# Designing a nanobody against a Rieske subunit

The target is the Rieske iron-sulfur subunit of the cytochrome bc1 complex from Actinomycetes.

Target sequence: MTLPATRRTVLLATGGAAAALTAACSNYGDSNSSSSSSEKSSAAAGRELAKTTDIPVGGGKIFADEKVVVTQPTKDDFKAFSAICTHMGCTVAKVADGTIDCPCHGSKYHIADGSVAHGPAPKPLPAEQITVAGGVIKLA

Starting nanobody, numbered sequentially rather than by an antibody scheme: QLQLVESGGGLVQAGGSMRLSCAASRNILILEMGWHRQAPGKQRELVAKILSFKIDYADSVKGRFTISRDNTKNTVYLQMNSLKVEDTAVYYCAAKDFQEDKTYWGQGTQVTVSS

The predicted pose of the binder on its target:
């Protein structure tokens, strides 16, 4: 019955819909394309996750809704990874002392590349795509 | 700036069951959620906590109480079975944010178990 709130109004299109211009994230290394305003046509990509100032240098921040952790291993160098621990699928809960920490069995991952710093996790965290432009970090 | 609101408390006879709920004002996926209780004249004590899939219970409630969470509703539950008079207390929902190193508390809900 009922009710479809058919008001799922996608962002229709306000903003530049120049999809042909969106090669920015493939044209640069990560840091360079993040400084380009290869502007996202009207949020066709992801939503703003954070300002760059929200991410500690030498640290990171976990975005639970998006299941992503964003790190800044050195100043102005931003990385992103899945927040889903590769051991048994718990969500990581803390970034401290250069690692991304899973609470369930003690797995830890390096903030620079998501590689396993301490088991039992068997694999690195998968990388996630982000763009950084104008002081804003978005999921790609 | 996380708000926690408990509900479901009240009066119940010994041997009965009751379910408490705690609704959070934001996503609880990465938070350690828990229930504590405080009987009159006693210190607040942990009852149960859950973080991701890891669950811990106080010895006094093991086998009788079950904590669970629904992350899509940002709600954590405490199912209390085989209630005893000594379970009478104010029950508080708690949320620990490891990144902030901060614990948030609800206002508490009274559970009274009559003999």
């Amino acid at each position: 019955m009922t009710l479809p709130a058919t008001r799922r109004t996608v962002l229709l299109a306000t903003g530049g819909a120049a999809a042909a211009l969106t090669a920015a994230c493939s044209n640069y290394g990560d840091s360079n394309s993040s400084s380009s305003s290869s502007e996202k046509s009207s949020a066709a990509a992801g939503r703003e996750l954070a300002k760059t100032t929200d991410i500690p240098v030498g640290g990171g921040k976990i975005f639970a809704d998006e299941k992503v952790v964003v790190t800044q291993p050195t100043k102005d160098d931003f990385k992103a990874f899945s927040a889903i621990c590769t051991h048994m699928g718990c969500t990581v809960a803390k970034v401290a002392d250069g690692t991304i920490d899973c609470p369930c069995h003690g797995s830890k991952y390096h903030i620079a590349d998501g590689s396993v710093a301490h088991g039992p996790a068997p694999k690195p965290l998968p990388a996630e795509q982000i763009t950084v432009a104008g002081g804003v970090i978005k999921l790609a | 700036q996380l708000q926690l609101v408990e509900s479901g408390g009240g009066l119940v006879q010994a041997g009965g069951s009751m379910r408490l709920s705690c609704a959070a004002s934001r996503n609880i996926l990465i938070l350690e959620m828990g229930w504590h209780r405080q009987a009159p004249g006693k210190q607040r004590e942990l009852v149960a906590k859950i973080l991701s899939f890891k669950i811990d219970y106080a010895d006094s409630v093991k086998g009788r109480f079950t904590i669970s969470r629904d992350n899509t509703k940002n709600t954590v539950y405490l199912q209390m079975n085989s209630l005893k008079v000594e379970d009478t207390a104010v029950y508080y929902c708690a949320a620990k944010d490891f990144q902030e190193d901060k614990t948030y508390w609800g206002q508490g809900t009274q559970v009274t178990v009559s003999s």

All structures and binding outcomes here are computed predictions, not laboratory measurements.

1. Would you expect mutating the binder's phenylalanine 53 to methionine and glutamine 99 to tryptophan to help it engage the target? No, the pair is predicted to hinder engagement badly. Originally, Phe53 in CDR2 rests against target Gly89 and Cys90, while Gln99 in CDR3 hydrogen-bonds to the backbone of target Val95. The variant has no reliable pose, and neither mutation can be singled out. The starting design remains the incumbent.

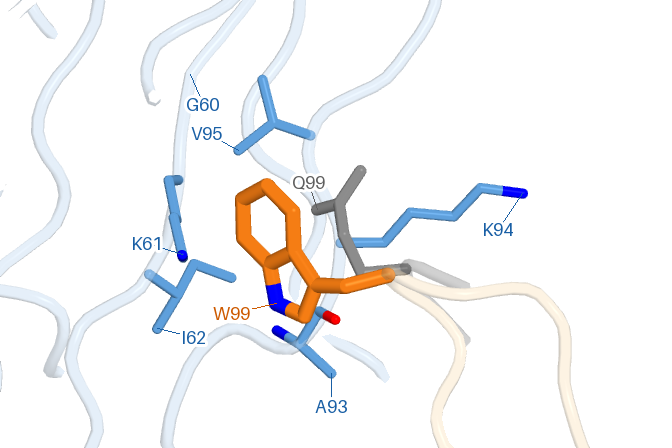
Glutamine 99 to tryptophan, overlaid on the earlier pose, with the old side chain gray, the new one orange, and target residues including Ile62 and Val95 blue. Here and below, any dashes link polar atoms that lie close in one sampled model; the text follows the consensus of the predictions, so the two can differ.

2. Is phenylalanine 98 to glutamate something I'd regret ordering? Probably; predicted binding gets worse. The CDR3 ring sits against target Ala93, and with glutamate the binder cannot be placed confidently. A charge may suit that nonpolar contact poorly.

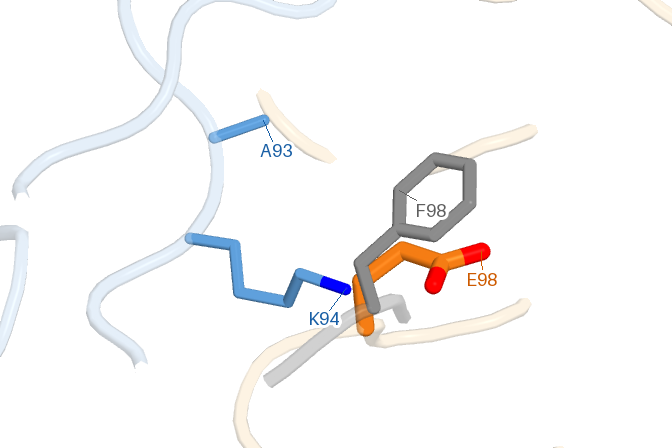
Phenylalanine 98 to glutamate, beside target Ala93 and Lys94.

3. What's the likely effect of phenylalanine 98 to asparagine? A predicted loss in binding. A neutral amide in place of the ring on target Ala93 also leaves the pose uncertain, suggesting that charge is not the whole problem.

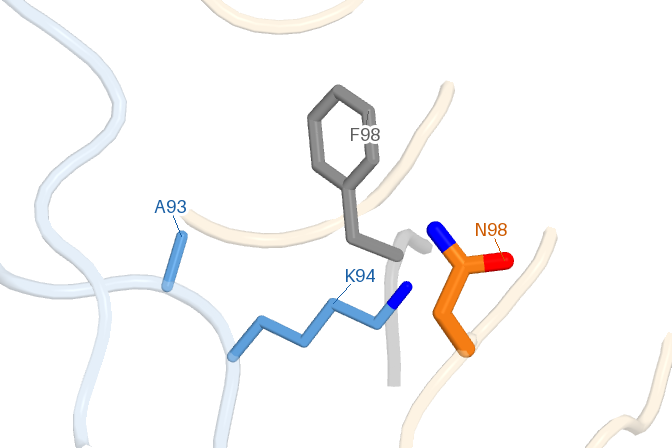
Phenylalanine 98 to asparagine, beside target Ala93 and Lys94.

4. Where does the serine 52 to glycine variant land relative to the incumbent? On par in predicted binding, so serine stays. This CDR2 position gives up target Cys90 and only grazes Cys104. Elsewhere, binder Ile30 and Phe53 gain target Ala93 and Cys104 respectively, and Gln99 moves its hydrogen bond from the target's Val95 backbone to Ile62's. These changes may cancel out.

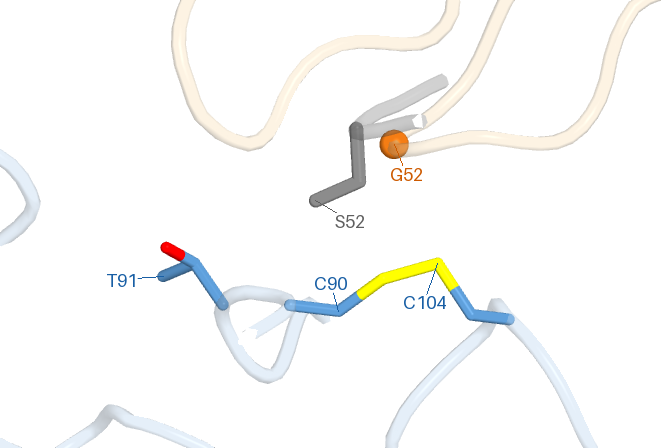
Serine 52 to glycine, near target Cys90, Thr91 and Cys104.

5. With lysine 54 to histidine and glutamine 99 to leucine, is binding stronger or weaker? Much weaker, by prediction. Lys54 in CDR2 only brushes target Cys104, while Gln99 makes a hydrogen bond to target Val95 that a leucine side chain cannot. That loss could matter, but paired mutations and an unresolved pose leave the cause open.

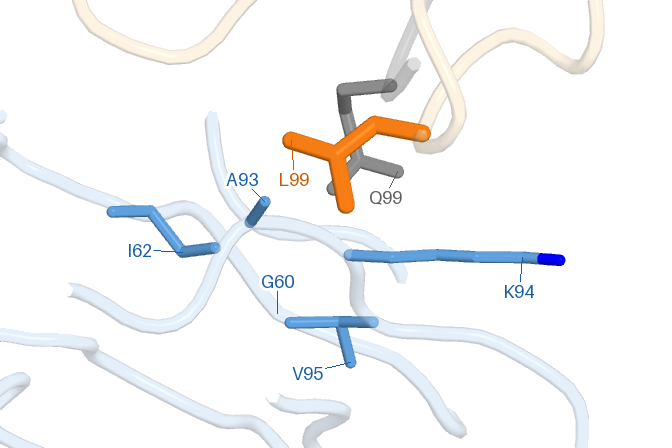
Glutamine 99 to leucine, near target Ile62, Lys94 and Val95.

6. Assume we mutate phenylalanine 98 to tryptophan. Is binding predicted to drop? Yes, it is. With a larger ring replacing the one against target Ala93, no dependable pose emerges. Size and shape seem to matter as well as aromatic character.

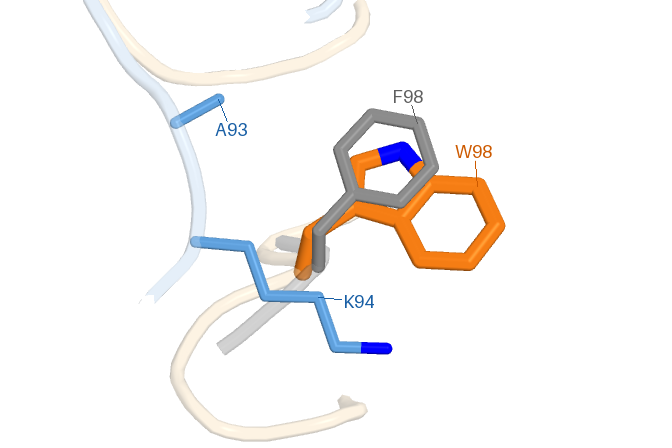
Phenylalanine 98 to tryptophan, beside target Ala93 and Lys94.

7. Would you expect isoleucine 30 to leucine plus phenylalanine 53 to arginine to help? No, they are predicted to hinder engagement. Ile30 in CDR1 nestles against target Ile62, Ala64 and Thr91, and Phe53 covers target Gly89 and Cys90. Arginine may be unwelcome on that uncharged loop, but the new pose is uncertain and its effect is not isolated.

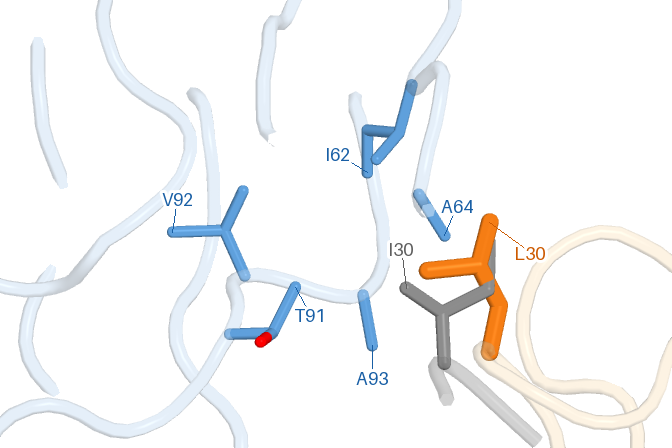
Isoleucine 30 to leucine, near target Ile62, Ala64 and Thr91.

8. Would I regret ordering phenylalanine 53 to tyrosine? No, it improves predicted binding. The ring keeps target Gly89 and Cys90, adds packing against Met88 and hydrogen-bonds to that residue's backbone. Tyrosine's hydroxyl plausibly suits a loop with backbone groups available for pairing. Although binder Leu29 loses target Lys67, this variant becomes the incumbent.

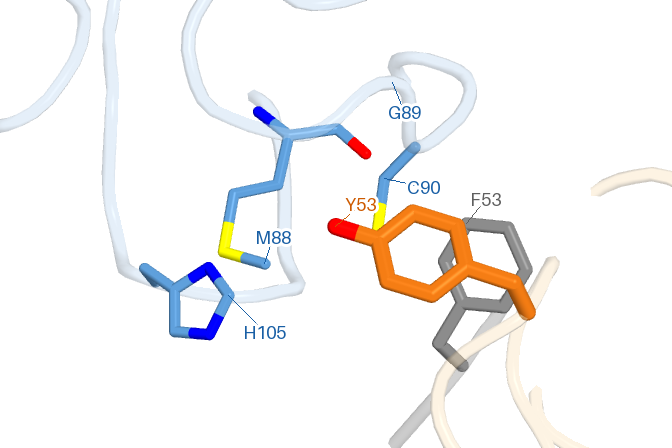
Phenylalanine 53 to tyrosine, near target Met88, Gly89 and Cys90.

9. What's the likely effect of lysine 54 to methionine? A large predicted gain, which is carried forward. In the incumbent, Lys54 lies against target Cys104 and hydrogen-bonds to its backbone. Methionine keeps the packing without the bond, and the binder shifts. An uncharged chain may be easier to bury here, though the contacts alone don't explain so large a gain.

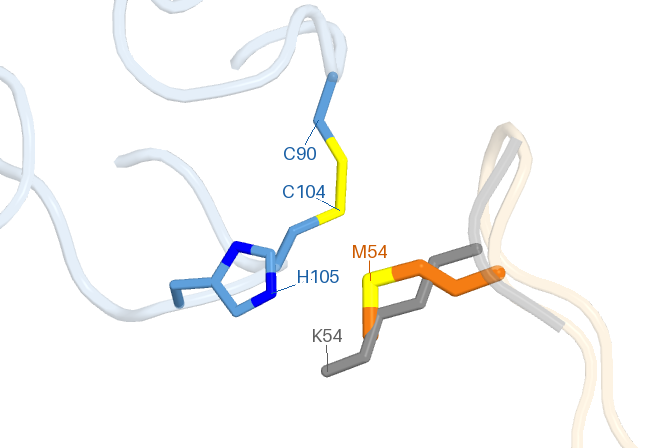
Lysine 54 to methionine, near target Cys90, Cys104 and His105.

10. Where does a variant with tyrosine 53 to leucine and methionine 54 to lysine land? Far below the incumbent in predicted binding. Leu53 touches target Gly89 and Cys90 but loses Met88, while Lys54 regains its bond to target Cys104. As the pose moves, binder Leu29 and Ser52 gain contacts and Ile30 and Gln99 lose some. Removing both earlier improvements probably explains the fall.

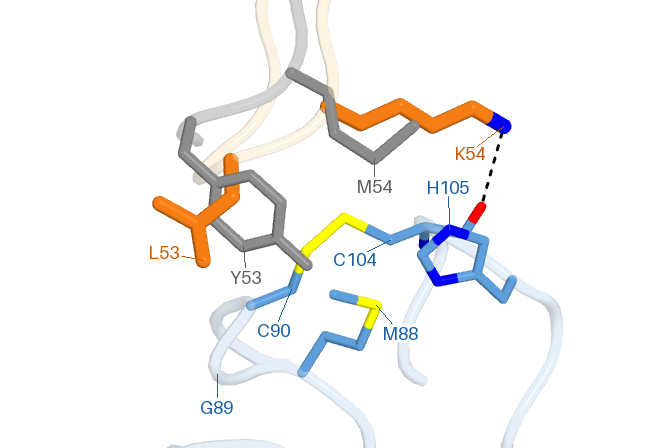
Tyrosine 53 to leucine and methionine 54 to lysine, near target Met88, Cys90 and Cys104.

11. Pick the word for binding after phenylalanine 98 to serine: stronger or weaker? Weaker, by a wide predicted margin. Phe98 now touches both Ala93 and Pro103 on the target. Small, polar serine presumably cannot span them, and the variant finds no convincing pose.

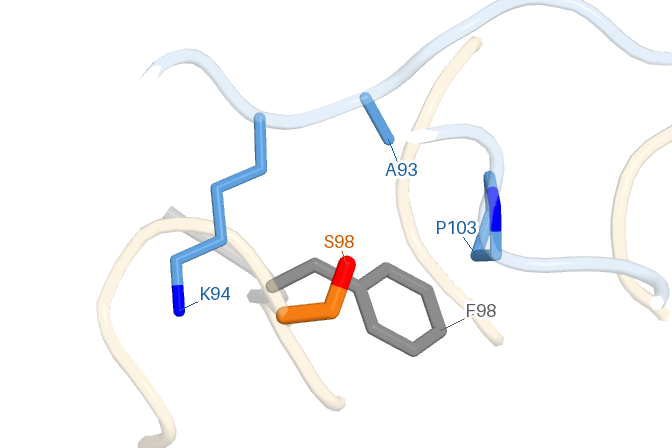
Phenylalanine 98 to serine, overlaid on the earlier pose, near target Ala93 and Pro103.

12. Suppose we return tyrosine 53 to phenylalanine. Is binding predicted to drop? Yes, it is. The pose shifts, and the ring rests on target Gly89, losing Cys90 and Met88 along with the hydrogen bond. The hydroxyl appears to help position this incumbent.

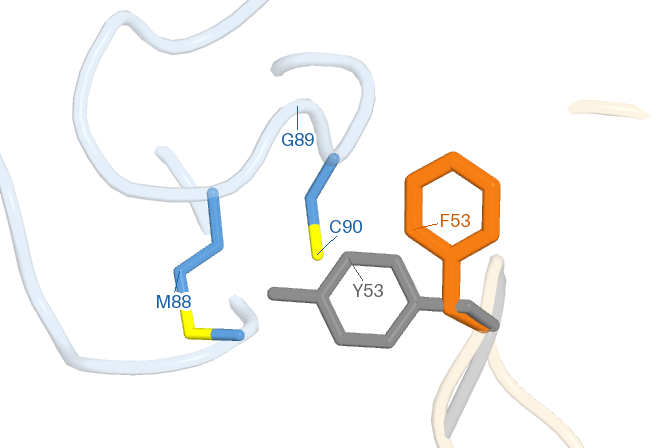
Tyrosine 53 to phenylalanine, with the old binder overlaid on the new pose, near target Met88, Gly89 and Cys90.

13. Would you expect isoleucine 30 to glutamine and serine 52 to phenylalanine to help? No, predicted engagement is far worse. Binder Ile30 now lies against target Thr91 and Ala93, and Ser52 against target Cys90. Added polarity at 30 or crowding at 52 could be responsible, but there is no trustworthy pose to consult.

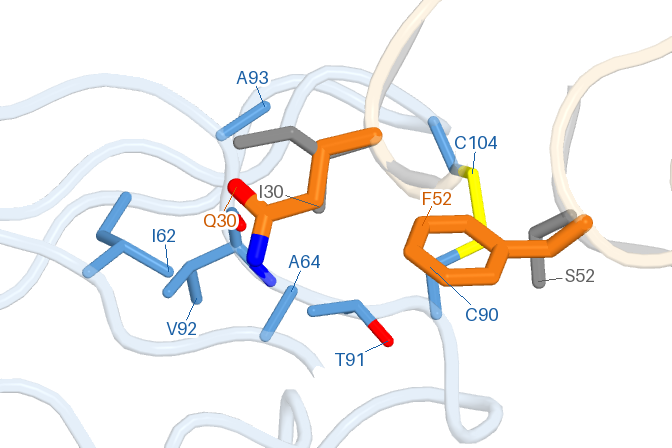
Isoleucine 30 to glutamine and serine 52 to phenylalanine, overlaid on the earlier pose, near target Cys90, Thr91 and Ala93.

14. Is serine 52 to asparagine with glutamate 100 to aspartate an order I'd regret? No, predicted binding improves, and both mutations join the incumbent. In a shifted pose, Asn52 keeps target Cys90, reaches Cys104 and hydrogen-bonds to the Thr91 backbone. Position 100 in CDR3 has no lasting target contact before or after. The amide's extra reach is an appealing explanation, but neither mutation is tested alone.

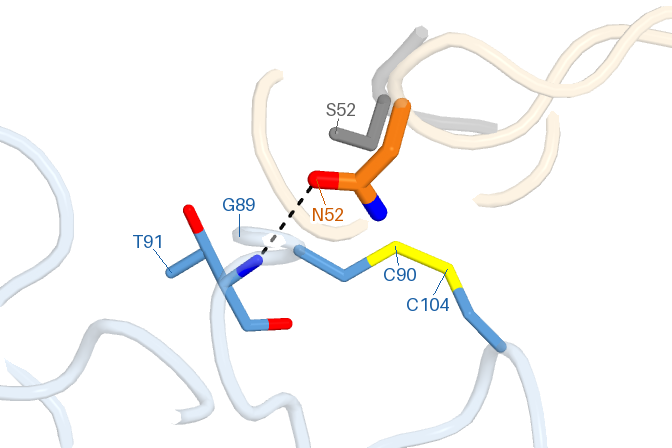
Serine 52 to asparagine, near target Cys90, Thr91 and Cys104.

15. What's the likely effect of methionine 54 to glutamine plus phenylalanine 98 to tyrosine? A large predicted loss. Both add polar groups at packing contacts, Met54's with target Cys104 and Phe98's with target Ala93 and Pro103. Either group could be costly to bury, but the variant's placement is too uncertain to say.

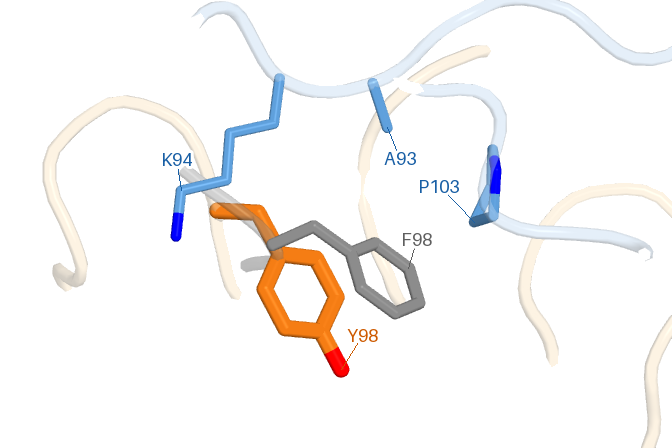
Phenylalanine 98 to tyrosine, near target Ala93, Lys94 and Pro103.

16. Where does a variant with isoleucine 30 to methionine and asparagine 52 to methionine land? Far below the incumbent, the prediction says. Flexible chains replace Ile30's branched shape against target Thr91 and Ala93, and Asn52's hydrogen-bonding amide. No clear pose results, and either mutation could be at fault.

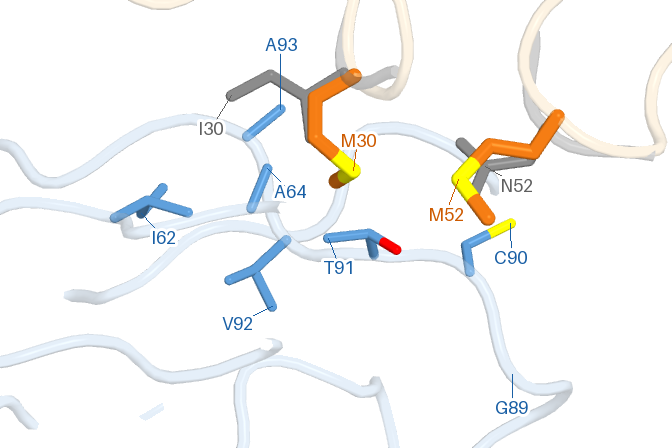
Isoleucine 30 and asparagine 52 to methionine, overlaid on the earlier pose, near target Cys90, Thr91 and Ala93.

17. On the current incumbent, does tyrosine 53 to phenylalanine make binding stronger or weaker? Neither; it is predicted to be about equal, and tyrosine stays. The ring loses its hydrogen bond to target Met88 and its packing on Met88 and Cys90, merely skimming Gly89. This mutation hurt in variant 12, so perhaps binder Asn52 now steadies the loop.

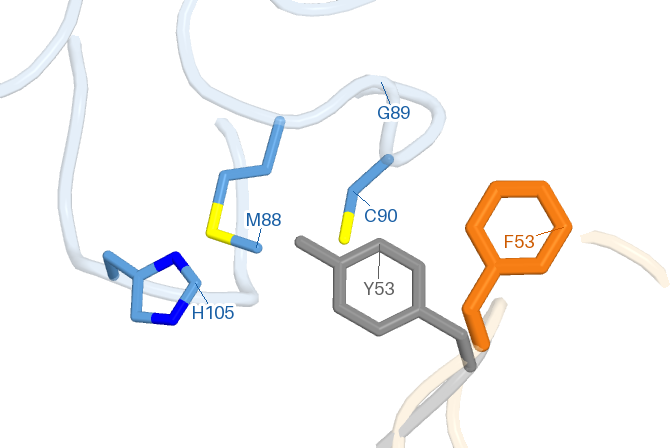
Tyrosine 53 to phenylalanine, near target Met88, Gly89 and Cys90.

18. Assume isoleucine 30 to leucine is introduced alone. Is binding predicted to drop? No, it is predicted to stay level, and isoleucine stays. Leucine keeps target Thr91 and trades Ala93 for Ile62 and Ala64, while binder Leu29 gains target Asp65. This patch seems to accept either branched hydrocarbon.

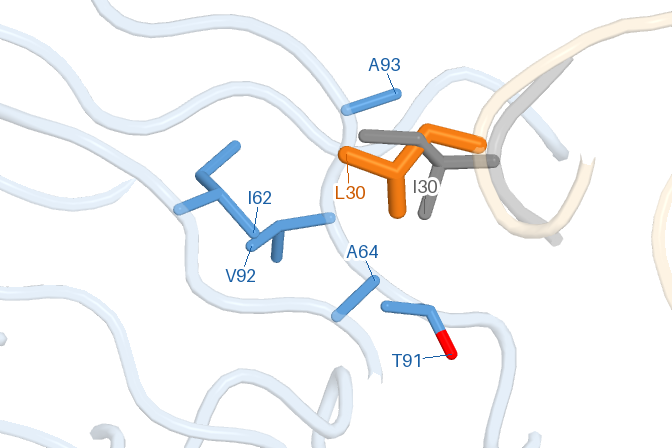
Isoleucine 30 to leucine, near target Ile62, Ala64, Thr91 and Ala93.

The best design overall is variant 14, which carries serine 52 to asparagine, phenylalanine 53 to tyrosine, lysine 54 to methionine and glutamate 100 to aspartate. It has a confidently modelled interface and is predicted to bind far better than the starting nanobody.

Final sequence: QLQLVESGGGLVQAGGSMRLSCAASRNILILEMGWHRQAPGKQRELVAKILNYMIDYADSVKGRFTISRDNTKNTVYLQMNSLKVEDTAVYYCAAKDFQDDKTYWGQGTQVTVSS

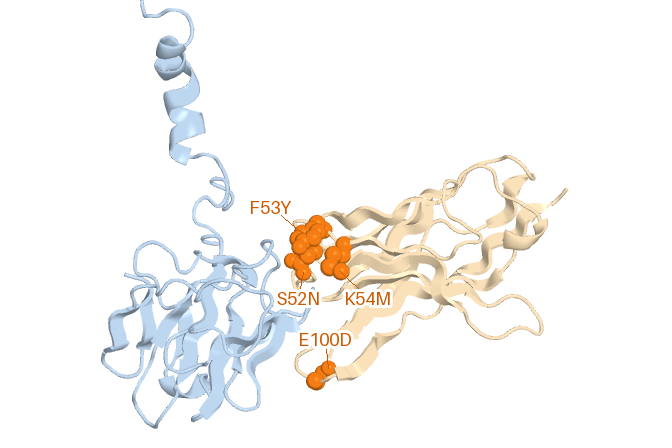
The final complex, with the target pale blue, the binder pale orange and the mutated side chains as orange spheres.

So what does this target want? In CDR2, the predictions favor uncharged side chains against the target loops bearing Met88, Cys90 and Cys104. Methionine in place of lysine at binder position 54 gives the largest single gain. Tyrosine at 53 and asparagine at 52 both reach the target backbone, though the hydroxyl's value depends on context and asparagine is tested only alongside Asp100.

Elsewhere on the binder, the predictions favor phenylalanine at 98 against target Ala93 and Pro103, and isoleucine or leucine at 30. The best design also retains hydrogen bonds from Gln99 to the target's Val95 backbone and from the never-mutated Asn27 to target Asp65. The clearest thing to avoid is replacing Phe98, whether with a charged, polar or larger residue. Hydrophobic replacements at 99 and bulky ones at 52 also look unfavorable, though that evidence comes only from paired mutations.